Q: The target is a hemerythrin-like domain-containing protein from Euryarchaeota.

Target sequence: MPQVLELIREDHDLIRALFDELESNPETRDVRCITLRRELPGHMHAEEVTLYAHLRDRVPEEIRRSLDEHNEVRATLARFERIPLRDGAWLPGLRELREDVEAHFTTEEQRVFALAEQHLSKDNLFGLTETFQREKEAAAQTAVM

Starting binder: MKKFARYFLSLVKRGASPSELVWIVGINLPFFLEDGREDGLTDEETIEELRDALREIQEMMRR

A model of the two together, with the target as the first chain:
């Protein structure tokens, strides 16, 4: 049964694969960096306006922590984006970003998903699926303009 | 100058937007300038060629 949590997990796996490609394939780094720069912020935004918005009043301390993690990822991404692709600091920068992203994804999958299932109805979770996809697409469209 | 335009076109074919091309130029500008010097260009001339290439690609995308 599709749920917004399955979509979020699928996005996590796609972003994990994107990091794998960035680390292993210099020939596509320019294109894959463009993809990461678009997809990672769009993913986080979609979570904030759907899942997090509906959980905020139920588990405010956990959502505050998740938002702090998103802001840390945004800060690390902003620093990483300033490193030239051919610079020797680029791979270490990528690995720092990957570490932050993976720690956040793991915490979200282990803790926030369980809280969502405990505190949100099946109807609420079902209703977030289309909104999450729409918000991701809207964020990606703004980035390409 | 067709080298920069060919590179930018390859990125557009892979889905890059005009703003993403500008970002790529900005982050890698020192390396583009080095490439230009190897071709005998001043930095100002290389920047002009980059600008011309971006404009050419932008016009193609409007069609």

A: The structures and binding effects described here, however plausible, are computed rather than measured.

Q: The first trial makes the binder swaps Leu11Phe + Ser19Asp + Asn28Asp + Asp35Glu. What do the original residues touch, and what happens?

A: Leu11 rests against target Asp30, Ser19 and Asn28 hydrogen-bond to the target backbone at Ala143 and Leu85, and Asp35 pairs with target Arg86. Predicted affinity decreases sharply. No reliable bound arrangement emerges, and no single swap can be blamed.

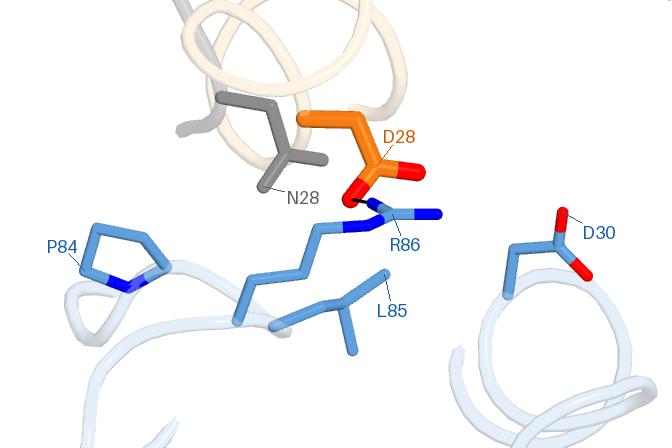
Asn28Asp near target Asp30, Pro84, Leu85 and Arg86, with the old side chain gray, the new one orange and target residues blue. Throughout, dashed lines are the polar contacts of just the one model drawn; the description keeps to bonds found in a majority of the models.

Q: What about Phe31Tyr, where the binder's second helix meets target loop residues Pro84 and Arg86?

A: It is predicted to strengthen binding greatly and becomes the incumbent, the design that subsequent swaps build on. Tyr31 keeps both contacts and hydrogen-bonds to target Asp87, while binder Trp23 gains a bond to the backbone of target Glu81. The hydroxyl probably adds a polar anchor without sacrificing ring packing.

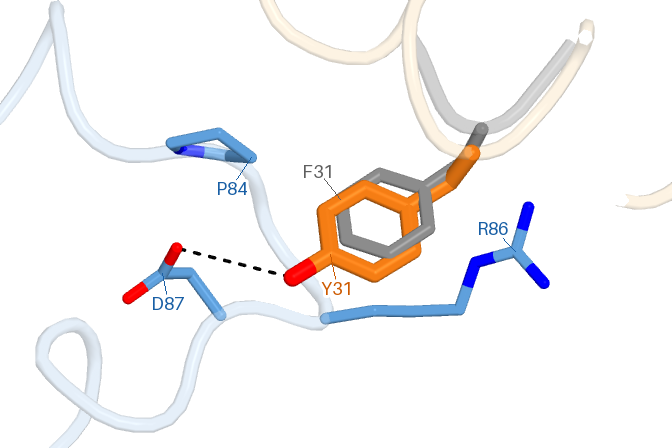
Phe31Tyr beside target Pro84, Arg86 and Asp87.

Q: Arg14Glu reverses a charge in the first helix, against target Val31. Does that matter?

A: Predicted affinity is essentially unchanged, so the incumbent stays. Glu14 still touches Val31, suggesting that this contact depends little on charge.

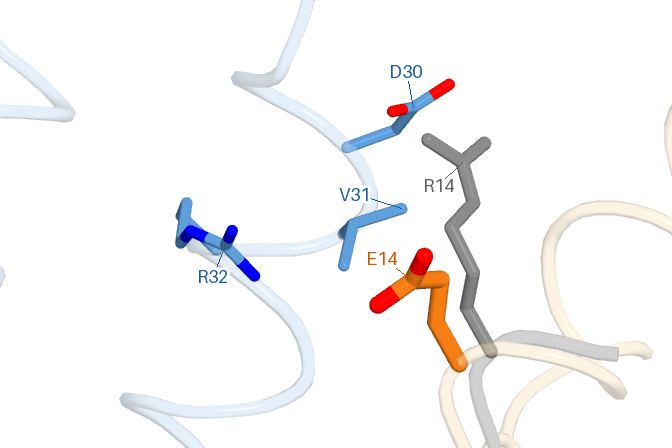
Arg14Glu near target Asp30, Val31 and Arg32.

Q: And Tyr31Leu, replacing the residue that contacts target Pro84, Arg86 and Asp87?

A: The modelled interface deteriorates severely, and the binder's placement becomes uncertain. Leucine has neither the flat ring nor the hydroxyl, so hydrophobicity alone seems insufficient here.

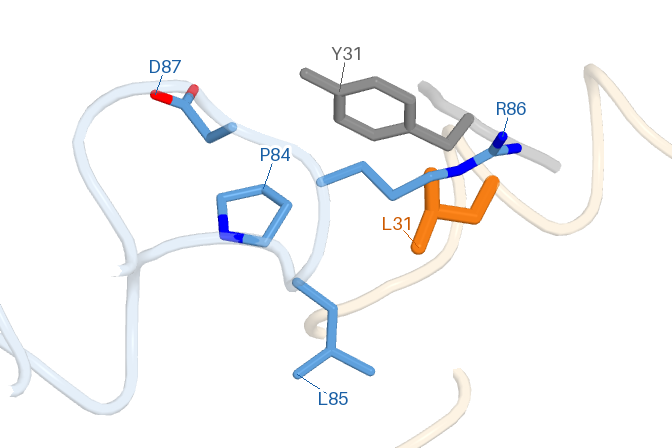
Tyr31Leu beside the target loop from Pro84 to Asp87.

Q: How does Ser17Thr + Glu20Asp + Gly26Asn + Tyr31Asp fare?

A: Beforehand, loop residue Ser17 bonds to target Val144, Glu20 contacts target Ile34 and Arg38, Gly26 has no steady partner, and Tyr31 holds the target loop. Predicted binding stays about level, and the swaps are not kept. Thr17 loses Val144, but Asp20 forms salt bridges with target Arg37 and Arg38, and Asp31 with target Arg86. Gains and losses may cancel.

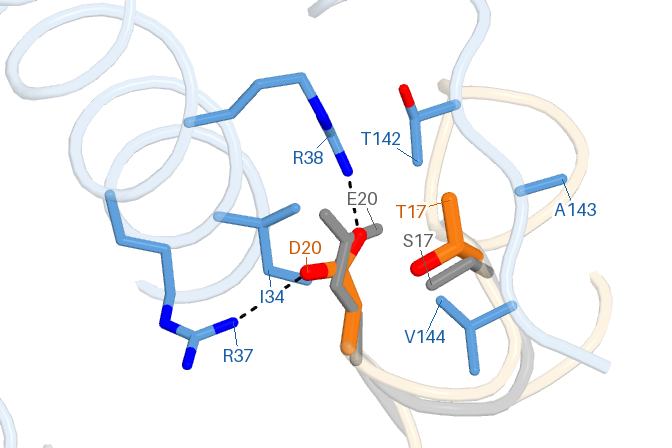
Glu20Asp and Ser17Thr near target Ile34, Arg37, Arg38 and Val144.

Q: Binder Glu20 lies against target Ile34 and pairs with Arg38. What does Glu20Met do?

A: It is computed to be highly unfavorable, leaving no dependable model of the complex. Methionine cannot form a salt bridge, which probably matters beside the target's two arginines.

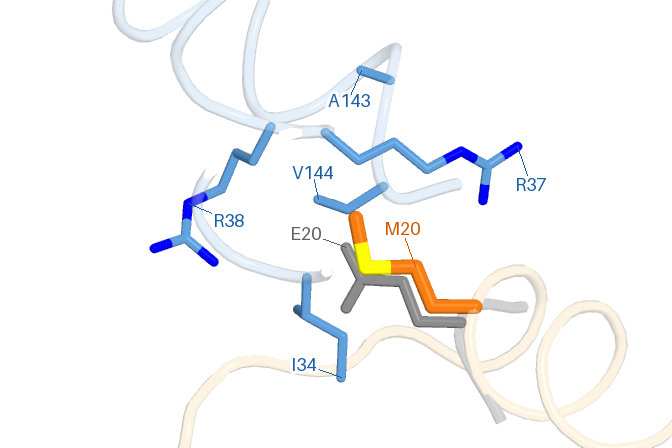
Glu20Met beside target Ile34, Arg37 and Arg38.

Q: And Glu20Asp alone, starting from those same contacts?

A: Predicted affinity increases, making this the incumbent. Asp20 retains target Ile34 and pairs with both Arg37 and Arg38. The shorter side chain apparently places its charge where both arginines can share it.

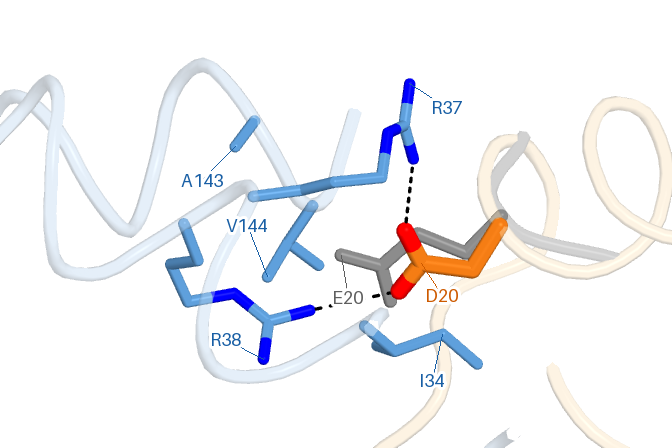
Glu20Asp beside target Ile34, Arg37 and Arg38.

Q: What of Tyr31Asp alone? The tyrosine now packs against target Pro84 and Arg86 and hydrogen-bonds to Arg86 and Asp87.

A: This swap is predicted to weaken binding. Asp31 makes a salt bridge with Arg86 but gives up Pro84 and Asp87, apparently a poor trade. That fits the idea that Glu20Asp offset its cost in the earlier combination.

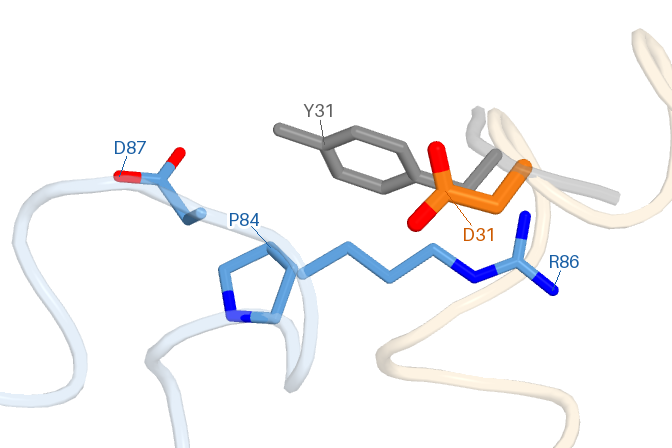
Tyr31Asp near target Pro84, Arg86 and Asp87.

Q: Leu11Met changes a first-helix residue resting on target Asp30. What follows?

A: Predicted affinity decreases steeply. Met11 still touches Asp30, while binder Gly15 loses its backbone hydrogen bond to target Arg38. The flexible methionine might unsettle the nearby binder loop, but the contacts do not fully explain so large an effect.

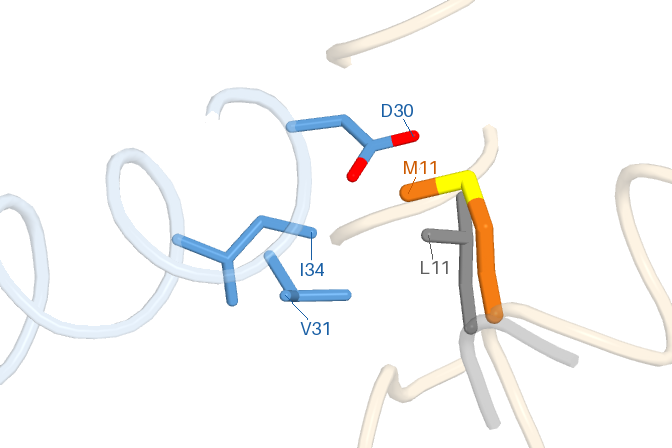
Leu11Met near target Asp30, Val31 and Ile34.

Q: What happens with Ser17Asp + Asp20Ala + Tyr31Gln + Asp35Gly?

A: On the target, Ser17 contacts Val144, Asp20 pairs with Arg37 and Arg38, Tyr31 spans Pro84, Arg86 and Asp87, and Asp35 pairs with Arg86. The combination is computed to be very unfavorable, with no trustworthy docking. Removing two salt-bridging acids and the ring is a plausible cause, though their shares cannot be separated.

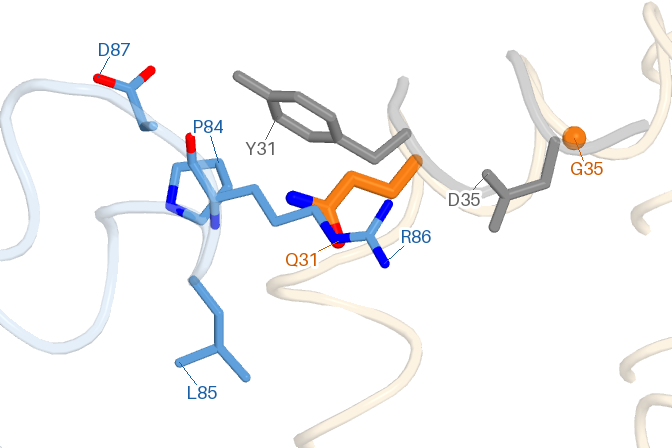
Tyr31Gln and Asp35Gly beside target Pro84 through Asp87.

Q: And Ile27Asp, where the second helix touches target Leu85?

A: It is predicted to weaken binding greatly, and the binder finds no well-defined position. Putting a charge against a hydrophobic neighbor probably costs hydration without supplying a partner.

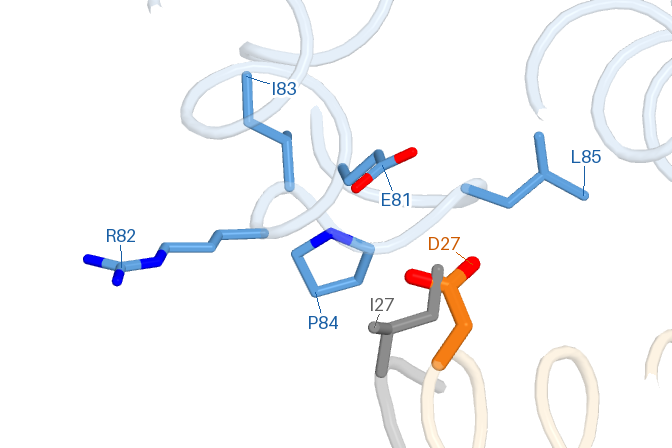
Ile27Asp alongside target Glu81 through Leu85.

Q: How about Ser17Ile + Trp23Gln + Ile24Thr + Asn28Phe?

A: Ser17 and Asn28 bond to the target backbone at Val144 and Leu85. Trp23 lies against target Cys33, Ile34, Arg37 and Glu81, while Ile24 only grazes the surface. The modelled interface deteriorates drastically, and new contacts cannot be assigned reliably. Losing the broad indole ring and two polar anchors could contribute.

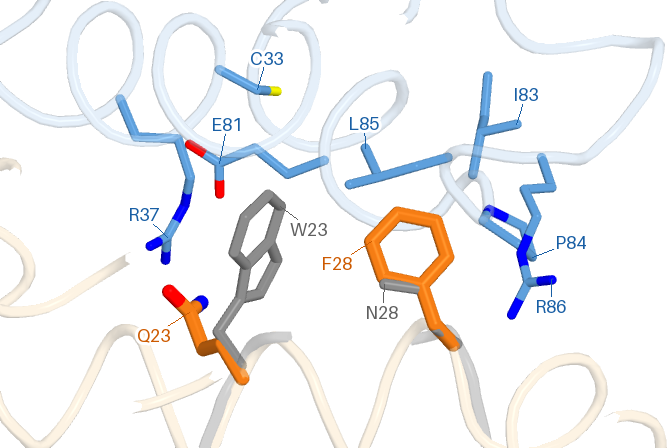
Trp23Gln and Asn28Phe, laid onto the earlier design's pose, near target Cys33, Arg37, Glu81 and Leu85.

Q: In Ser10Arg + Val25Ala + Ile27Thr + Gln58Ile, only Ile27 starts with a steady target contact, Leu85. What is the result?

A: The modelled interface improves, and all four swaps enter the incumbent. Arg10 forms a salt bridge with target Asp30. Thr27 hydrogen-bonds to the backbone of target Glu81 and touches Arg82, so this site seems to accept a neutral polar group. Ala25 and Ile58 make no lasting target contact. The new polar links may explain the gain, but no swap is isolated.

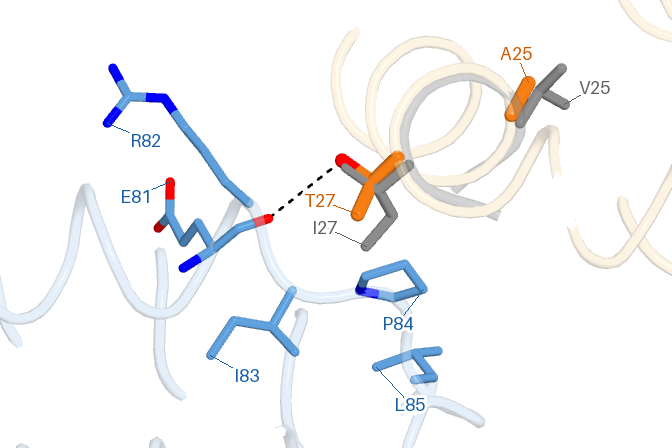
Ile27Thr and Val25Ala, with target Glu81 through Leu85.

Q: The next trial is Tyr7His + Gly15Glu + Asp20Trp + Trp23His. How does it fare?

A: Tyr7 bonds to target Asp30, Gly15 to target Arg38, Asp20 to target Arg37 and Arg38, and Trp23 to target Glu81. The set is computed to be strongly unfavorable, with no credible bound geometry, perhaps because several anchors change at once.

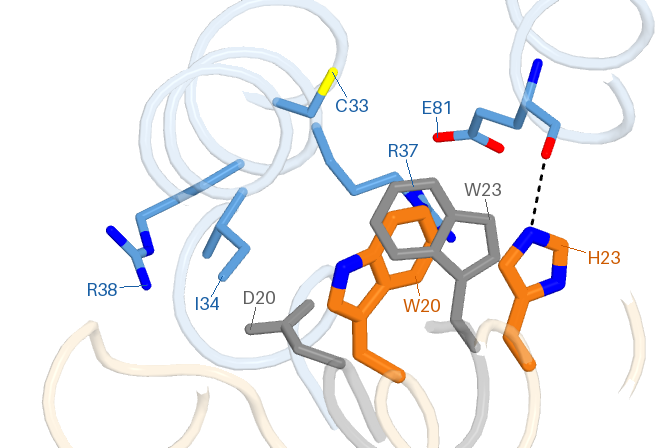
Asp20Trp and Trp23His near target Ile34, Arg37, Arg38 and Glu81.

Q: Binder Tyr7, in the first helix, leans on target Asp30 and hydrogen-bonds to it. What does Tyr7Gln do?

A: Predicted affinity decreases. Gln7 has no steady partner, and binder Tyr31 loses its bond to target Asp87. Glutamine probably lacks the reach and rigidity that hold tyrosine's hydroxyl at Asp30.

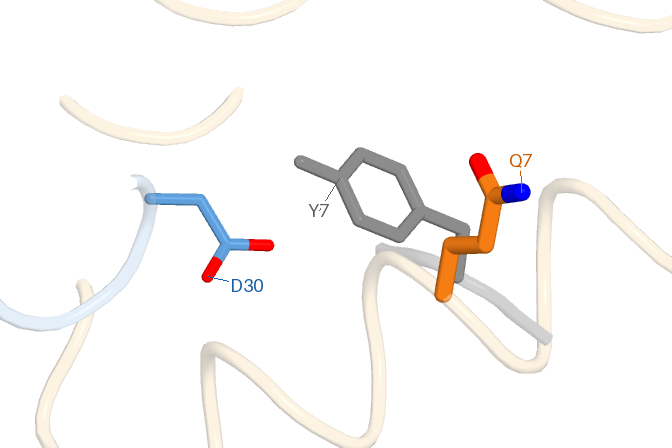
Tyr7Gln beside target Asp30.

Q: What about Arg14Glu + Gly15Gln + Asp20Thr + Asp35Gly?

A: On the target, Arg14 touches Val31, Gly15 bonds to Arg38, Asp20 pairs with Arg37 and Arg38, and Asp35 with Arg86. The set is predicted to weaken binding substantially. Glu14 keeps Val31, Gln15 merely rests against Arg38, Thr20 hydrogen-bonds to Arg37, and Gly35 loses contact. The missing salt bridges are a likely cause, since Arg14Glu alone makes little difference in an earlier design.

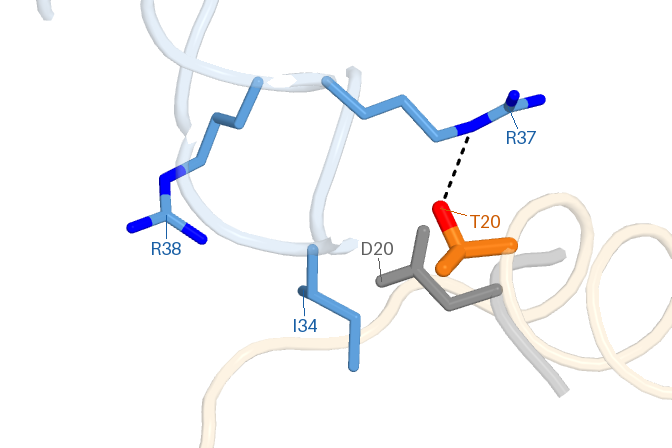
Asp20Thr beside target Ile34, Arg37 and Arg38.

Q: And Arg10Glu + Pro18Val + Trp23Tyr + Asn28Gln?

A: Arg10 pairs with target Asp30, Pro18 brushes target Val144 and Met145, and Trp23 and Asn28 bond to the target backbone at Glu81 and Leu85. The modelled interface deteriorates markedly. Gln28 preserves its contacts, but Glu10 and Val18 have none, and Tyr23 keeps its packing without the hydrogen bond. Binder Thr27 also disengages. Repulsion from Asp30 and the lost bonds to Glu81 may both contribute.

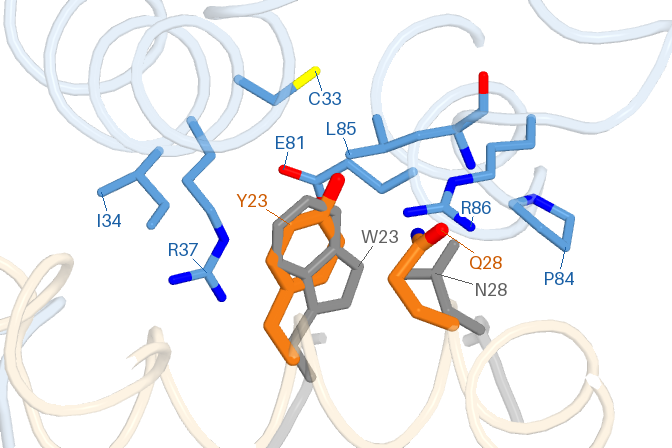
Trp23Tyr and Asn28Gln near target Arg37, Glu81, Pro84 and Leu85.

Q: Which design is best overall?

A: The incumbent carrying Ser10Arg + Glu20Asp + Val25Ala + Ile27Thr + Phe31Tyr + Gln58Ile, whose predicted binding is far stronger than the starting binder's.

Final sequence: MKKFARYFLRLVKRGASPSDLVWIAGTNLPYFLEDGREDGLTDEETIEELRDALREIIEMMRR

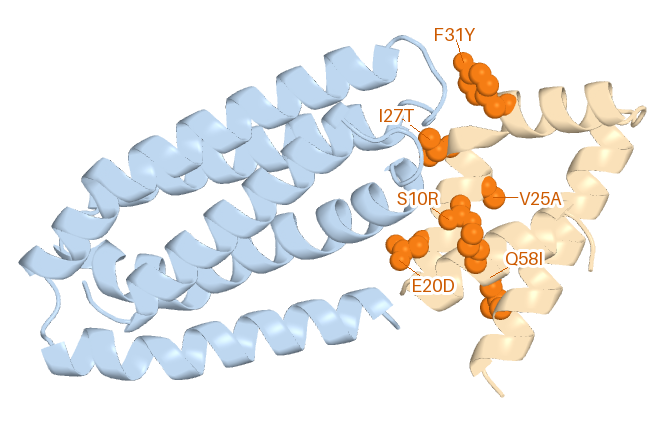
The final complex, with the target pale blue, the binder pale orange and side chains that differ from the start as orange spheres.

Q: What does this target want from a binder?

A: The predictions most clearly favor aspartate at binder position 20, paired with target Arg37 and Arg38, and tyrosine at 31, covering target Pro84 and Arg86 while bonding to Asp87. They also favor keeping binder Tyr7 and Leu11 against target Asp30.

Support from combined swaps is less direct. It points to binder Arg10 and Asp35 for salt bridges, Gly15 for its backbone bond, and Ser17, Trp23, Thr27 and Asn28 for hydrogen bonds to the target backbone.

The predictions disfavor removing the binder's acid at 20, losing the rings at 7 or 31, and placing aspartate at 27 or methionine at 11.